How does an antibody grip a surface where greasy side chains sit among charges and exposed backbone? This site on the transposase IS110-like N-terminal domain-containing protein from Enterobacteriaceae posed that problem. Its helices mixed hydrophobic and charged residues, and its loops offered polar groups that need new partners once water is displaced.

The target sequence: MSVSNQRCAGIDVSKSTLDIAISNIAQSFTVPNEDGGFIQILKELKRNETQLILMEASGGLESGVAGYLQSEGFNVVVINPRQARDFARAMGYLDKTDQI

The starting antibody Fv: VH: QVQLQQSDAELVKPGASVKISCKASGYNFVLDQMHWAKQKPEQGLEWIGYILPLNDETKYNEKFKGKATLTADKSSSTAYMQLNSLTSEDSAVYFCKRAPIDHWGQGTTLTVSS VL: DIQMTQSPASLSVSVGETVTITCRASENIKYHLAWYQQKQGKSPQLLVYAASVLADGVPSRFSGSGSGTQYSLKINSLQSEDFGSYYCQHLFTLPLTFGGGTRLEIK

This is the structural model for those sequences.
Amino acid sequence: MSVSNQRCAGIDVSKSTLDIAISNIAQSFTVPNEDGGFIQILKELKRNETQLILMEASGGLESGVAGYLQSEGFNVVVINPRQARDFARAMGYLDKTDQI
Amino acid sequence: QVQLQQSDAELVKPGASVKISCKASGYNFVLDQMHWAKQKPEQGLEWIGYILPLNDETKYNEKFKGKATLTADKSSSTAYMQLNSLTSEDSAVYFCKRAPIDHWGQGTTLTVSS
Amino acid sequence: DIQMTQSPASLSVSVGETVTITCRASENIKYHLAWYQQKQGKSPQLLVYAASVLADGVPSRFSGSGSGTQYSLKINSLQSEDFGSYYCQHLFTLPLTFGGGTRLEIK
């Protein structure tokens, strides 16, 4: 990434863990689904200048991390599983066709 | 190389309005909140509000509702704050600030003089 | 509104000393606290976010700590360039209020 290409992250929410993938970064990472994990996510999102956060609605399991990141000013989009996959593919496709 | 370039200092009369600009570069302007803060000489900072240019969502400190209006022009990557019905209490330096990735504009000094 | 009480309001210290600045929130703000440094005539700059995480490029002599309603910024071995004003701000609920500031002057 130049800074201009690194704009979004996806968060896969589970009961006990959160799995994070940041665009243009090959290695994903996993943190606990609790305050300590939220702070770790925040740190990595800021270091990578992430602007958009995507996650799937997960029966309320997502509300902690979503609320935490929203309070810090992040643009957090919580969508159903189908929309998440289609949106992530579109964002990845656009990055490859628009900017290299 | 994120840059927030604010408009020049303003000297205005009481009762007038002013529009302060904040031109952003080096990041996707649409996706991050743009905050505004007020700082009077020898006093602290006050949070005014923010706008998210993506959808024009605005949030205001209740103290500034009616005083400040926040807008954004996506095509020019520029945020604006309009201040209405100016009094000497509005004399201050005003900052724009990107969030959540922290970058500040250089500040715009507003002097309201009778 | 969550009130932020910052102390001391001013402090006169020598280079090499260690200083601690505190902010008390009127409600639990759950680590949603930032510290800023402002040099005279300039914009504020972020030092610490999430109560304890140093912003990139900030010297390790700065550290933040705290939880709940009580938070602190510590500067070890003060340098001449640390002179200026310091502010806390909570980011928990709107409005995002600042502390009253601490002016740090070099003796």

Numbering is sequential along each chain. Nothing was measured in a lab: the structures were predicted, and each outcome was a model's judgment of the interface.

At the start, the first heavy-chain loop met target Q51, while heavy P100 lay against target G73 and F74. The light chain covered the helices, with light Y49 on target L42, K43 and K46, and light H32 hydrogen bonded to target E72.

The first variant, heavy I101→Q, ranked higher than the start. The isoleucine, in CDR-H3, had rested against target E49. Glutamine kept that contact and added a hydrogen bond to the backbone of target K46, suggesting that an amide suited this polar spot better than a hydrocarbon. The mutation was carried forward.

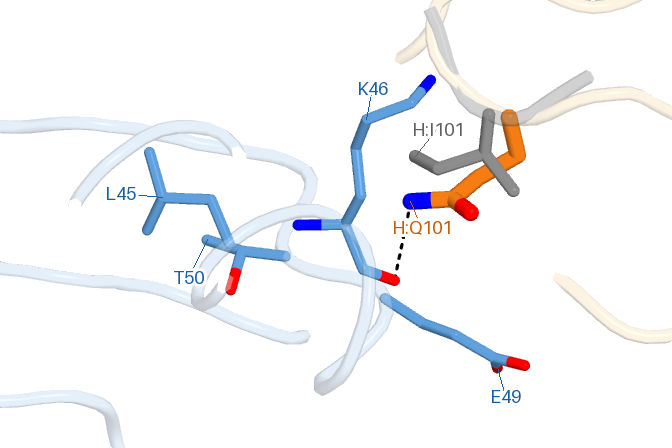
Heavy I101→Q, with the old side chain gray, the new one orange, and target L45, K46, E49 and T50 blue. In every panel, a dashed line is a polar contact in that particular model; only those that persist from model to model count as bonds in the text.

Heavy L31→F with heavy Q101→A decreased predicted affinity relative to the best design so far. Phenylalanine leaned on target Q51 as leucine had, but alanine could not make the bond to target K46. That loss is a plausible cause, and a new salt bridge from heavy R98 to target E49 did not rescue the pair.

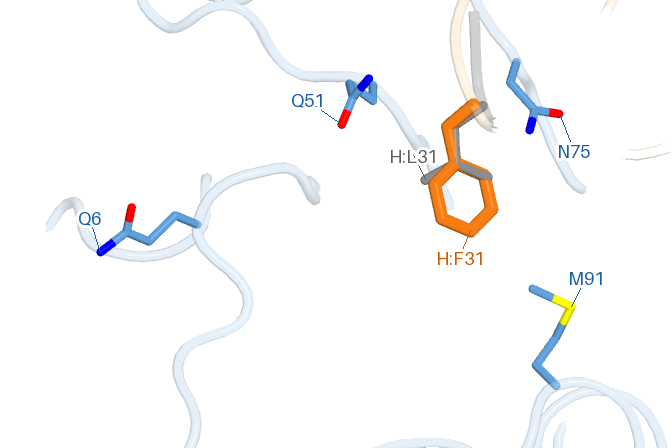
Heavy L31→F beside target Q6, Q51, N75 and M91.

Heavy Y27→L and light A50→L made the antibody much less likely to bind, by the model, which could not place it reliably. Heavy Y27 had only grazed target Q51, and light A50 had sat at the edge of target I39, L42 and Y68. Such faint contacts did not explain the drop.

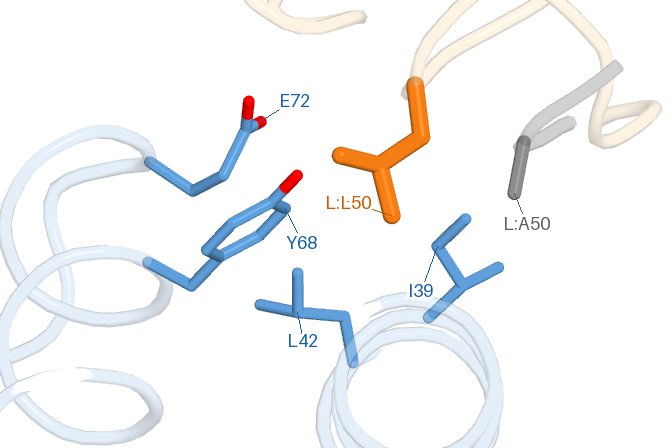
Light A50→L near target I39, L42, Y68 and E72.

The variant with heavy D32→P and light L91→K ranked lower. Proline gave up the aspartate's hydrogen bond to target Q51, and the backbone of heavy N28 lost its bond there too. In CDR-L3, lysine reached target E72 but brought its positive charge close to target K46. Either mutation could have been costly.

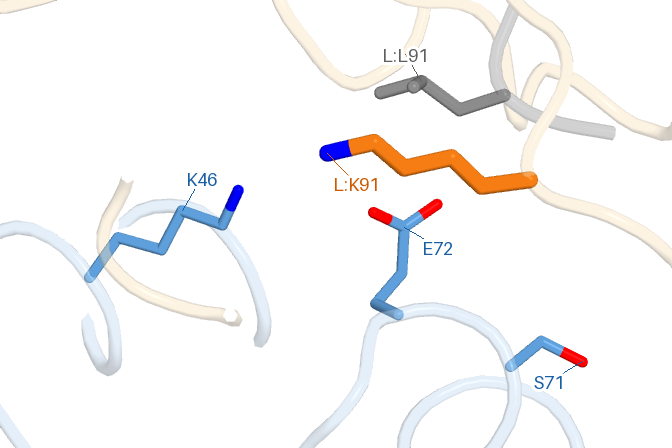
Light L91→K with target K46, S71 and E72.

Combining heavy Q33→A, light H32→G and light L91→T gave what was expected to be a weaker binder. Threonine formed hydrogen bonds with target S71 and E72. However, alanine left target G73, and glycine removed the ring that had touched target Y68 and bonded to E72. The shortened side chains probably cost more than threonine supplied.

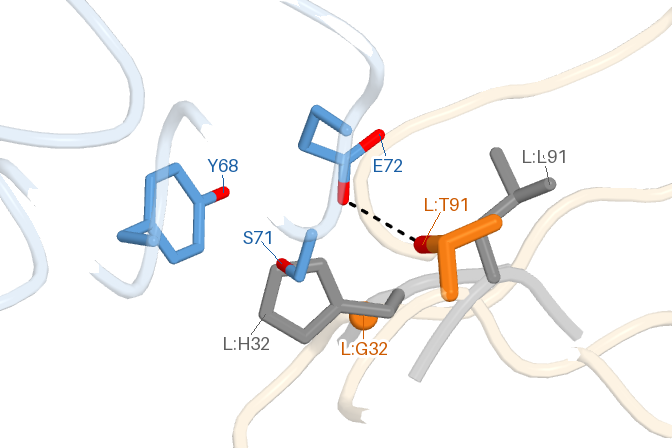
Light H32→G and L91→T beside target Y68, S71 and E72.

With heavy L54→S and light L91→S, predicted affinity increased, and both mutations were kept. Heavy position 54 stayed on the fringe of target N75. Light S91 hydrogen bonded to target E72, a carboxylate that suits a hydroxyl and that leucine had hardly reached. Elsewhere, heavy Q33 gained bonds to the backbone of target Q70 and F74, and the heavy L31 backbone bonded to target N75. The contacts pointed toward light S91, though it was not introduced alone.

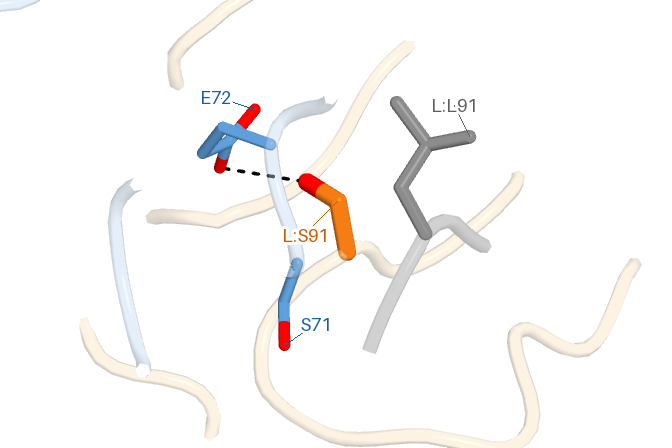
Light L91→S next to target S71 and E72.

Heavy L31→Q, heavy P100→K and light H32→R together ranked far lower than this new best, with no dependable binding geometry. All three replaced well-engaged residues. The proline, for instance, had fitted against target G73 and F74 while its backbone bonded to target K46, so a long, positive lysine may have met both crowding and repulsion.

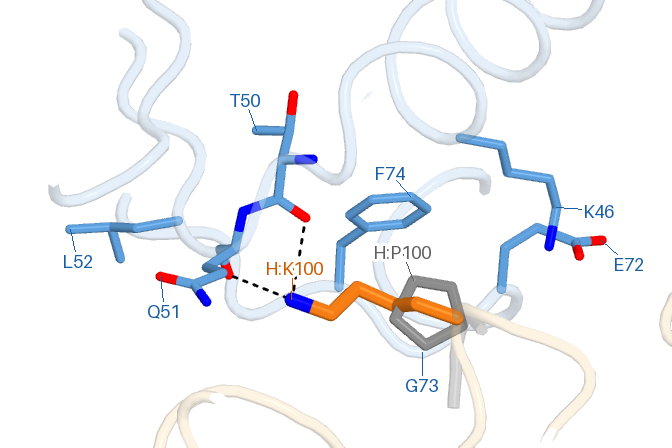
Heavy P100→K among target residues including K46, G73 and F74.

On its own, heavy D32→H sharply decreased predicted affinity. Histidine still touched target Q51 but lost the hydrogen bond, and neighboring heavy N28, L31 and Q33 lost bonds to target Q51, N75 and Q70, respectively. A compact carboxylate is a good acceptor for a glutamine amide, and here it seemed to steady much of CDR-H1.

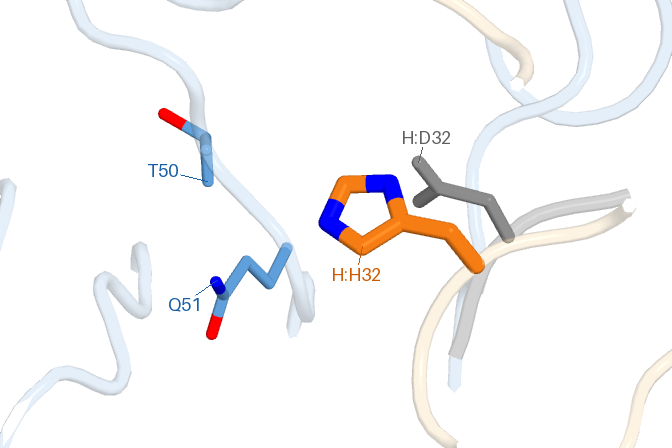
Heavy D32→H beside target T50 and Q51.

A variant carrying heavy Y27→G, light A50→P and light F92→H was expected to be a much weaker binder, and its placement was uncertain. Light A50 had been touching target I39, and light F92 target Y68. Glycine loosens a backbone and proline restricts it, so altered loop shapes were one possible cause.

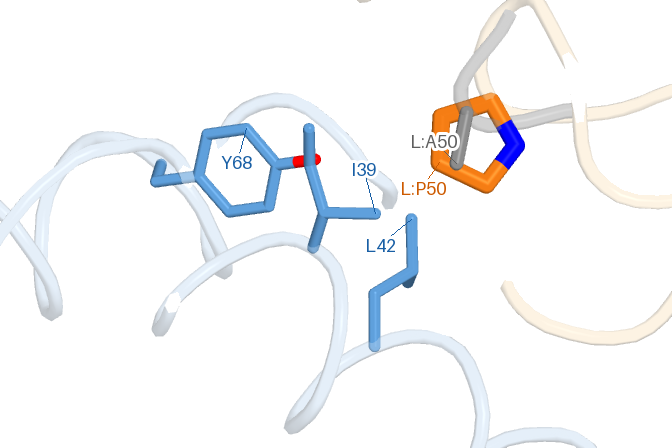
Light A50→P near target I39, L42 and Y68.

The single framework mutation light Y49→N ranked far lower. Tyrosine had lain against target K43 and K46, whereas asparagine only brushed target L42 and K46. Lysines have long hydrocarbon stems beneath their charges, and a broad ring probably covered these in a way that a short amide could not.

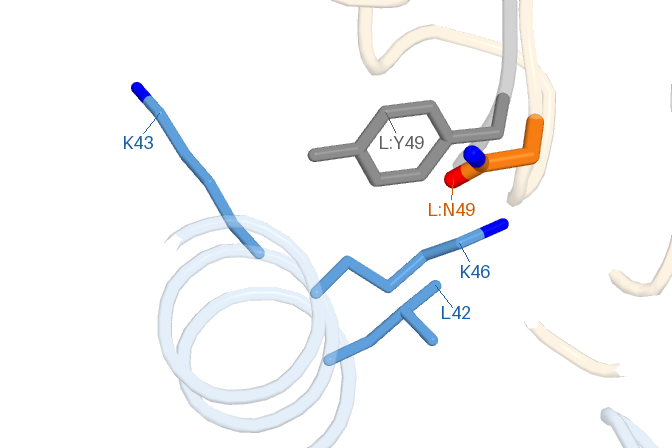
Light Y49→N facing target L42, K43 and K46.

Heavy N28→R, Y50→S and P100→D left the antibody far less likely to bind, by the model, and no convincing complex emerged. Heavy Y50 had hydrogen bonded to target Q70. Variants with either charge at heavy position 100 had now fared badly, consistent with a need for proline's compact, nonpolar ring, although both carried other mutations.

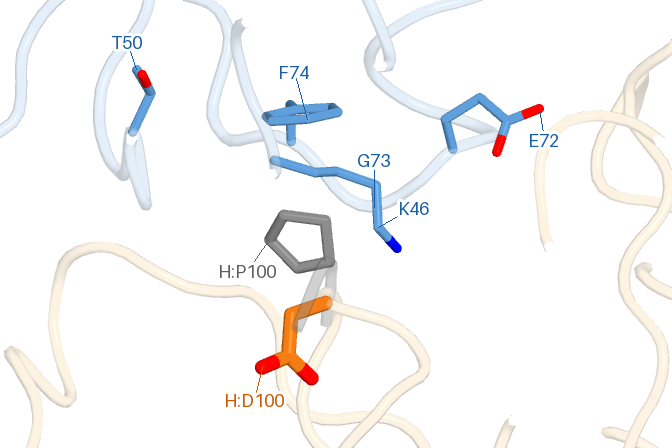
Heavy P100→D, laid onto the earlier design's pose, with target K46, G73 and F74.

For heavy N28→H, heavy L31→I and light K30→V, predicted affinity fell steeply. Histidine added a bond to the backbone of target N5, and isoleucine preserved leucine's contacts. But valine largely withdrew from target D35, where lysine had offered an opposite charge, and other light residues lost touch with target D35, F38 and I39. The light-chain losses apparently outweighed the heavy-chain gain.

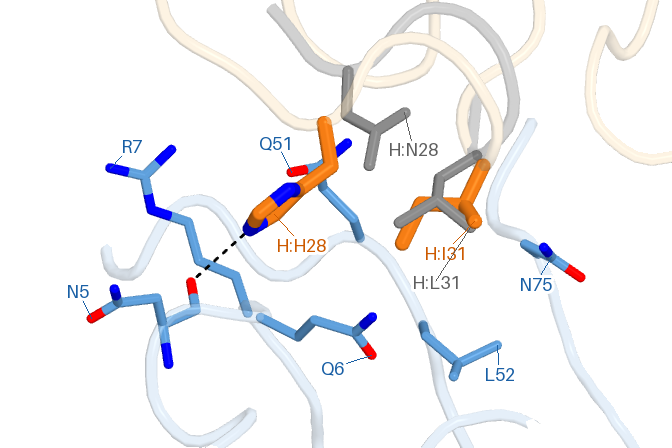
Heavy N28→H and L31→I with target residues including N5, Q51 and N75.

Light S91→G, alone, was expected to be a weaker binder. Removing the side chain erased its hydrogen bond to target E72. The antibody also shifted, and heavy Q33 lost its bonds to the target backbone. This suggested that serine contributed more than small size, through its hydroxyl or a less flexible backbone.

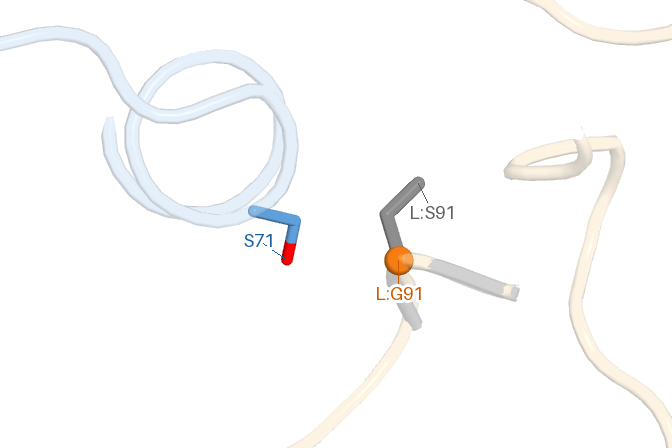
Light S91→G near target S71, with the old binder laid onto the new pose.

Heavy N28→Y, heavy Q33→Y and light F92→Y ranked higher, becoming the best design so far. In a shifted pose, heavy Y28 kept the backbone bond to target Q51, spread over target S4, R7 and Q51, and hydrogen bonded to S4. Heavy Y33 traded glutamine's hydrogen bonds for contact with target F74 and N75, while the light Y92 backbone bonded to target S71. Tyrosine's combination of ring and hydroxyl plausibly suited this mixed surface, but no single mutation could be credited.

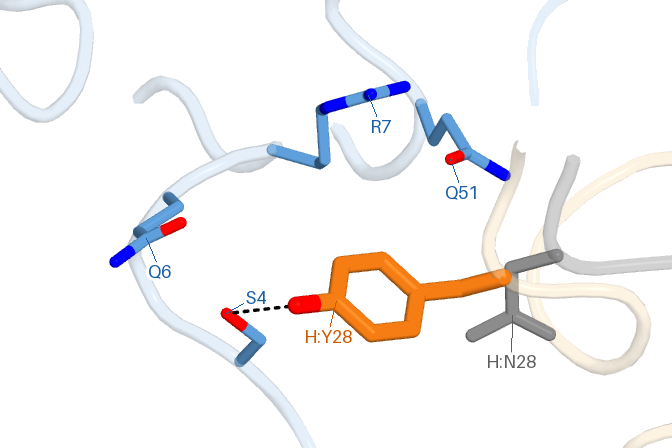
Heavy N28→Y beside target S4, Q6, R7 and Q51.

Adding heavy L31→P and light S91→Y to that design greatly decreased predicted affinity and left the pose unresolved. Heavy L31 had touched target Q51 and L52 and bonded through its backbone to target N75, an arrangement proline could disrupt. Light S91, by now bonded to the backbone of target S71, may have occupied too small a space for tyrosine.

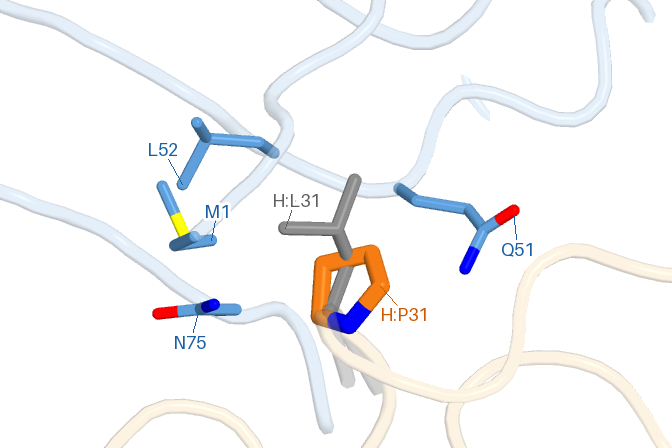
Heavy L31→P, laid onto the earlier design's pose, with target Q51, L52 and N75.

Heavy Y33→H with heavy L52→G ranked far lower. Both original side chains had pressed against target N75, and the tyrosine also against F74. Histidine merely skimmed target G73, and glycine made no lasting contact, so this patch appeared to favor bulk in the shifted pose.

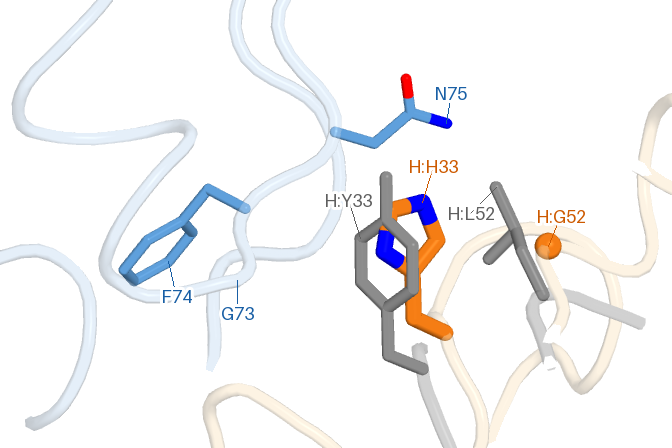
Heavy Y33→H and L52→G near target G73, F74 and N75.

The pairing of heavy Y27→W and light S91→Q was much less likely to bind, by the model, which settled on no clear arrangement. Both mutations enlarged residues already in contact, with target Q51 and S71 respectively. Crowding was a reasonable guess, but the two effects could not be separated.

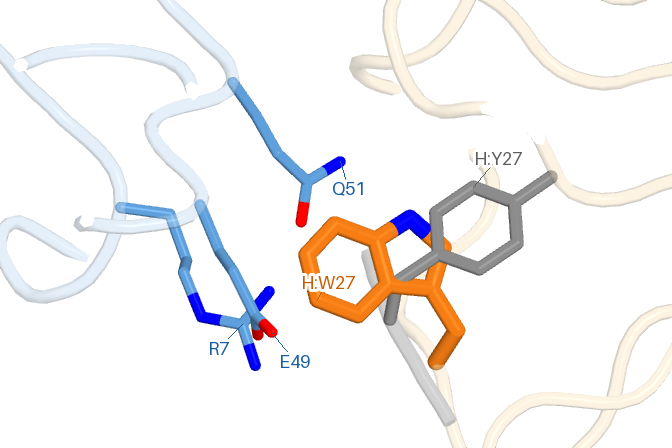
Heavy Y27→W, laid onto the earlier design's pose, with target R7, E49 and Q51.

Light A50→P with light S91→Y was expected to be a far weaker binder, again without a trustworthy pose. The alanine had sat loosely by target L42, Y68 and E72, and the serine had bonded to target S71. Each mutation had appeared in an earlier steep drop, always in company, so a strained CDR-L2 and an overfilled CDR-L3 both remained possible.

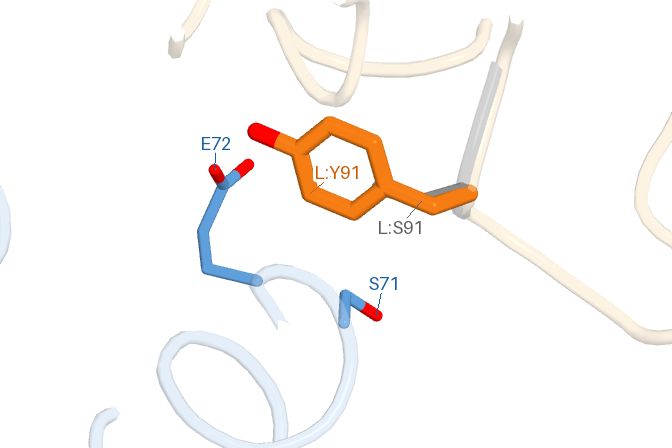
Light S91→Y, laid onto the earlier design's pose, with target S71 and E72.

The best design overall carried heavy N28→Y, Q33→Y, L54→S and I101→Q, plus light L91→S and F92→Y. It ranked far higher than the start, and its interface was predicted with confidence.

Its sequence: VH: QVQLQQSDAELVKPGASVKISCKASGYYFVLDYMHWAKQKPEQGLEWIGYILPSNDETKYNEKFKGKATLTADKSSSTAYMQLNSLTSEDSAVYFCKRAPQDHWGQGTTLTVSS VL: DIQMTQSPASLSVSVGETVTITCRASENIKYHLAWYQQKQGKSPQLLVYAASVLADGVPSRFSGSGSGTQYSLKINSLQSEDFGSYYCQHSYTLPLTFGGGTRLEIK

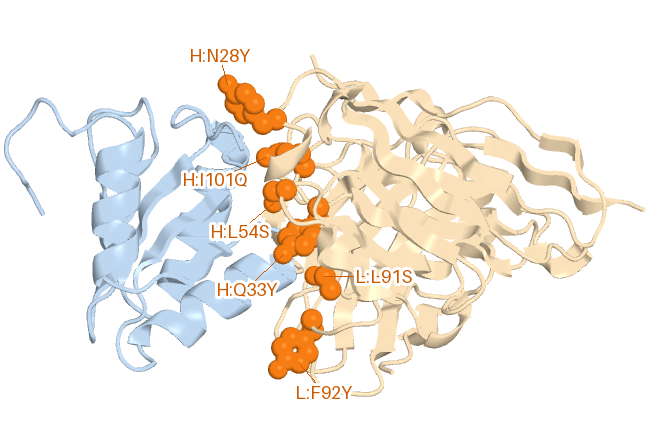
The final complex, with the target pale blue, the binder pale orange, and side chains that differ from the start as orange spheres.

The predictions favored a binder that matched the target's polar groups and laid rings over the surface between them. On the heavy chain, that meant aspartate at 32 for target Q51, tyrosines at 27 and 28 and leucine at 31 around it, and the bulk of Y33 and L52 by target N75. Compact heavy P100 covered target G73 and F74, while the amide of heavy Q101 reached the backbone of target K46. On the light chain, they favored an aromatic at 49 against the target helix, histidine at 32 for target E72, and a small hydroxyl residue at 91, beside Y92, near target S71.

The clearest things to avoid, each isolated by a single mutation, were histidine at heavy 32, asparagine at light 49 and glycine at light 91. With less certainty, because the mutations came in groups, the predictions also disfavored charge at heavy 100, large residues at light 50 and 91, and new prolines in the contacting loops.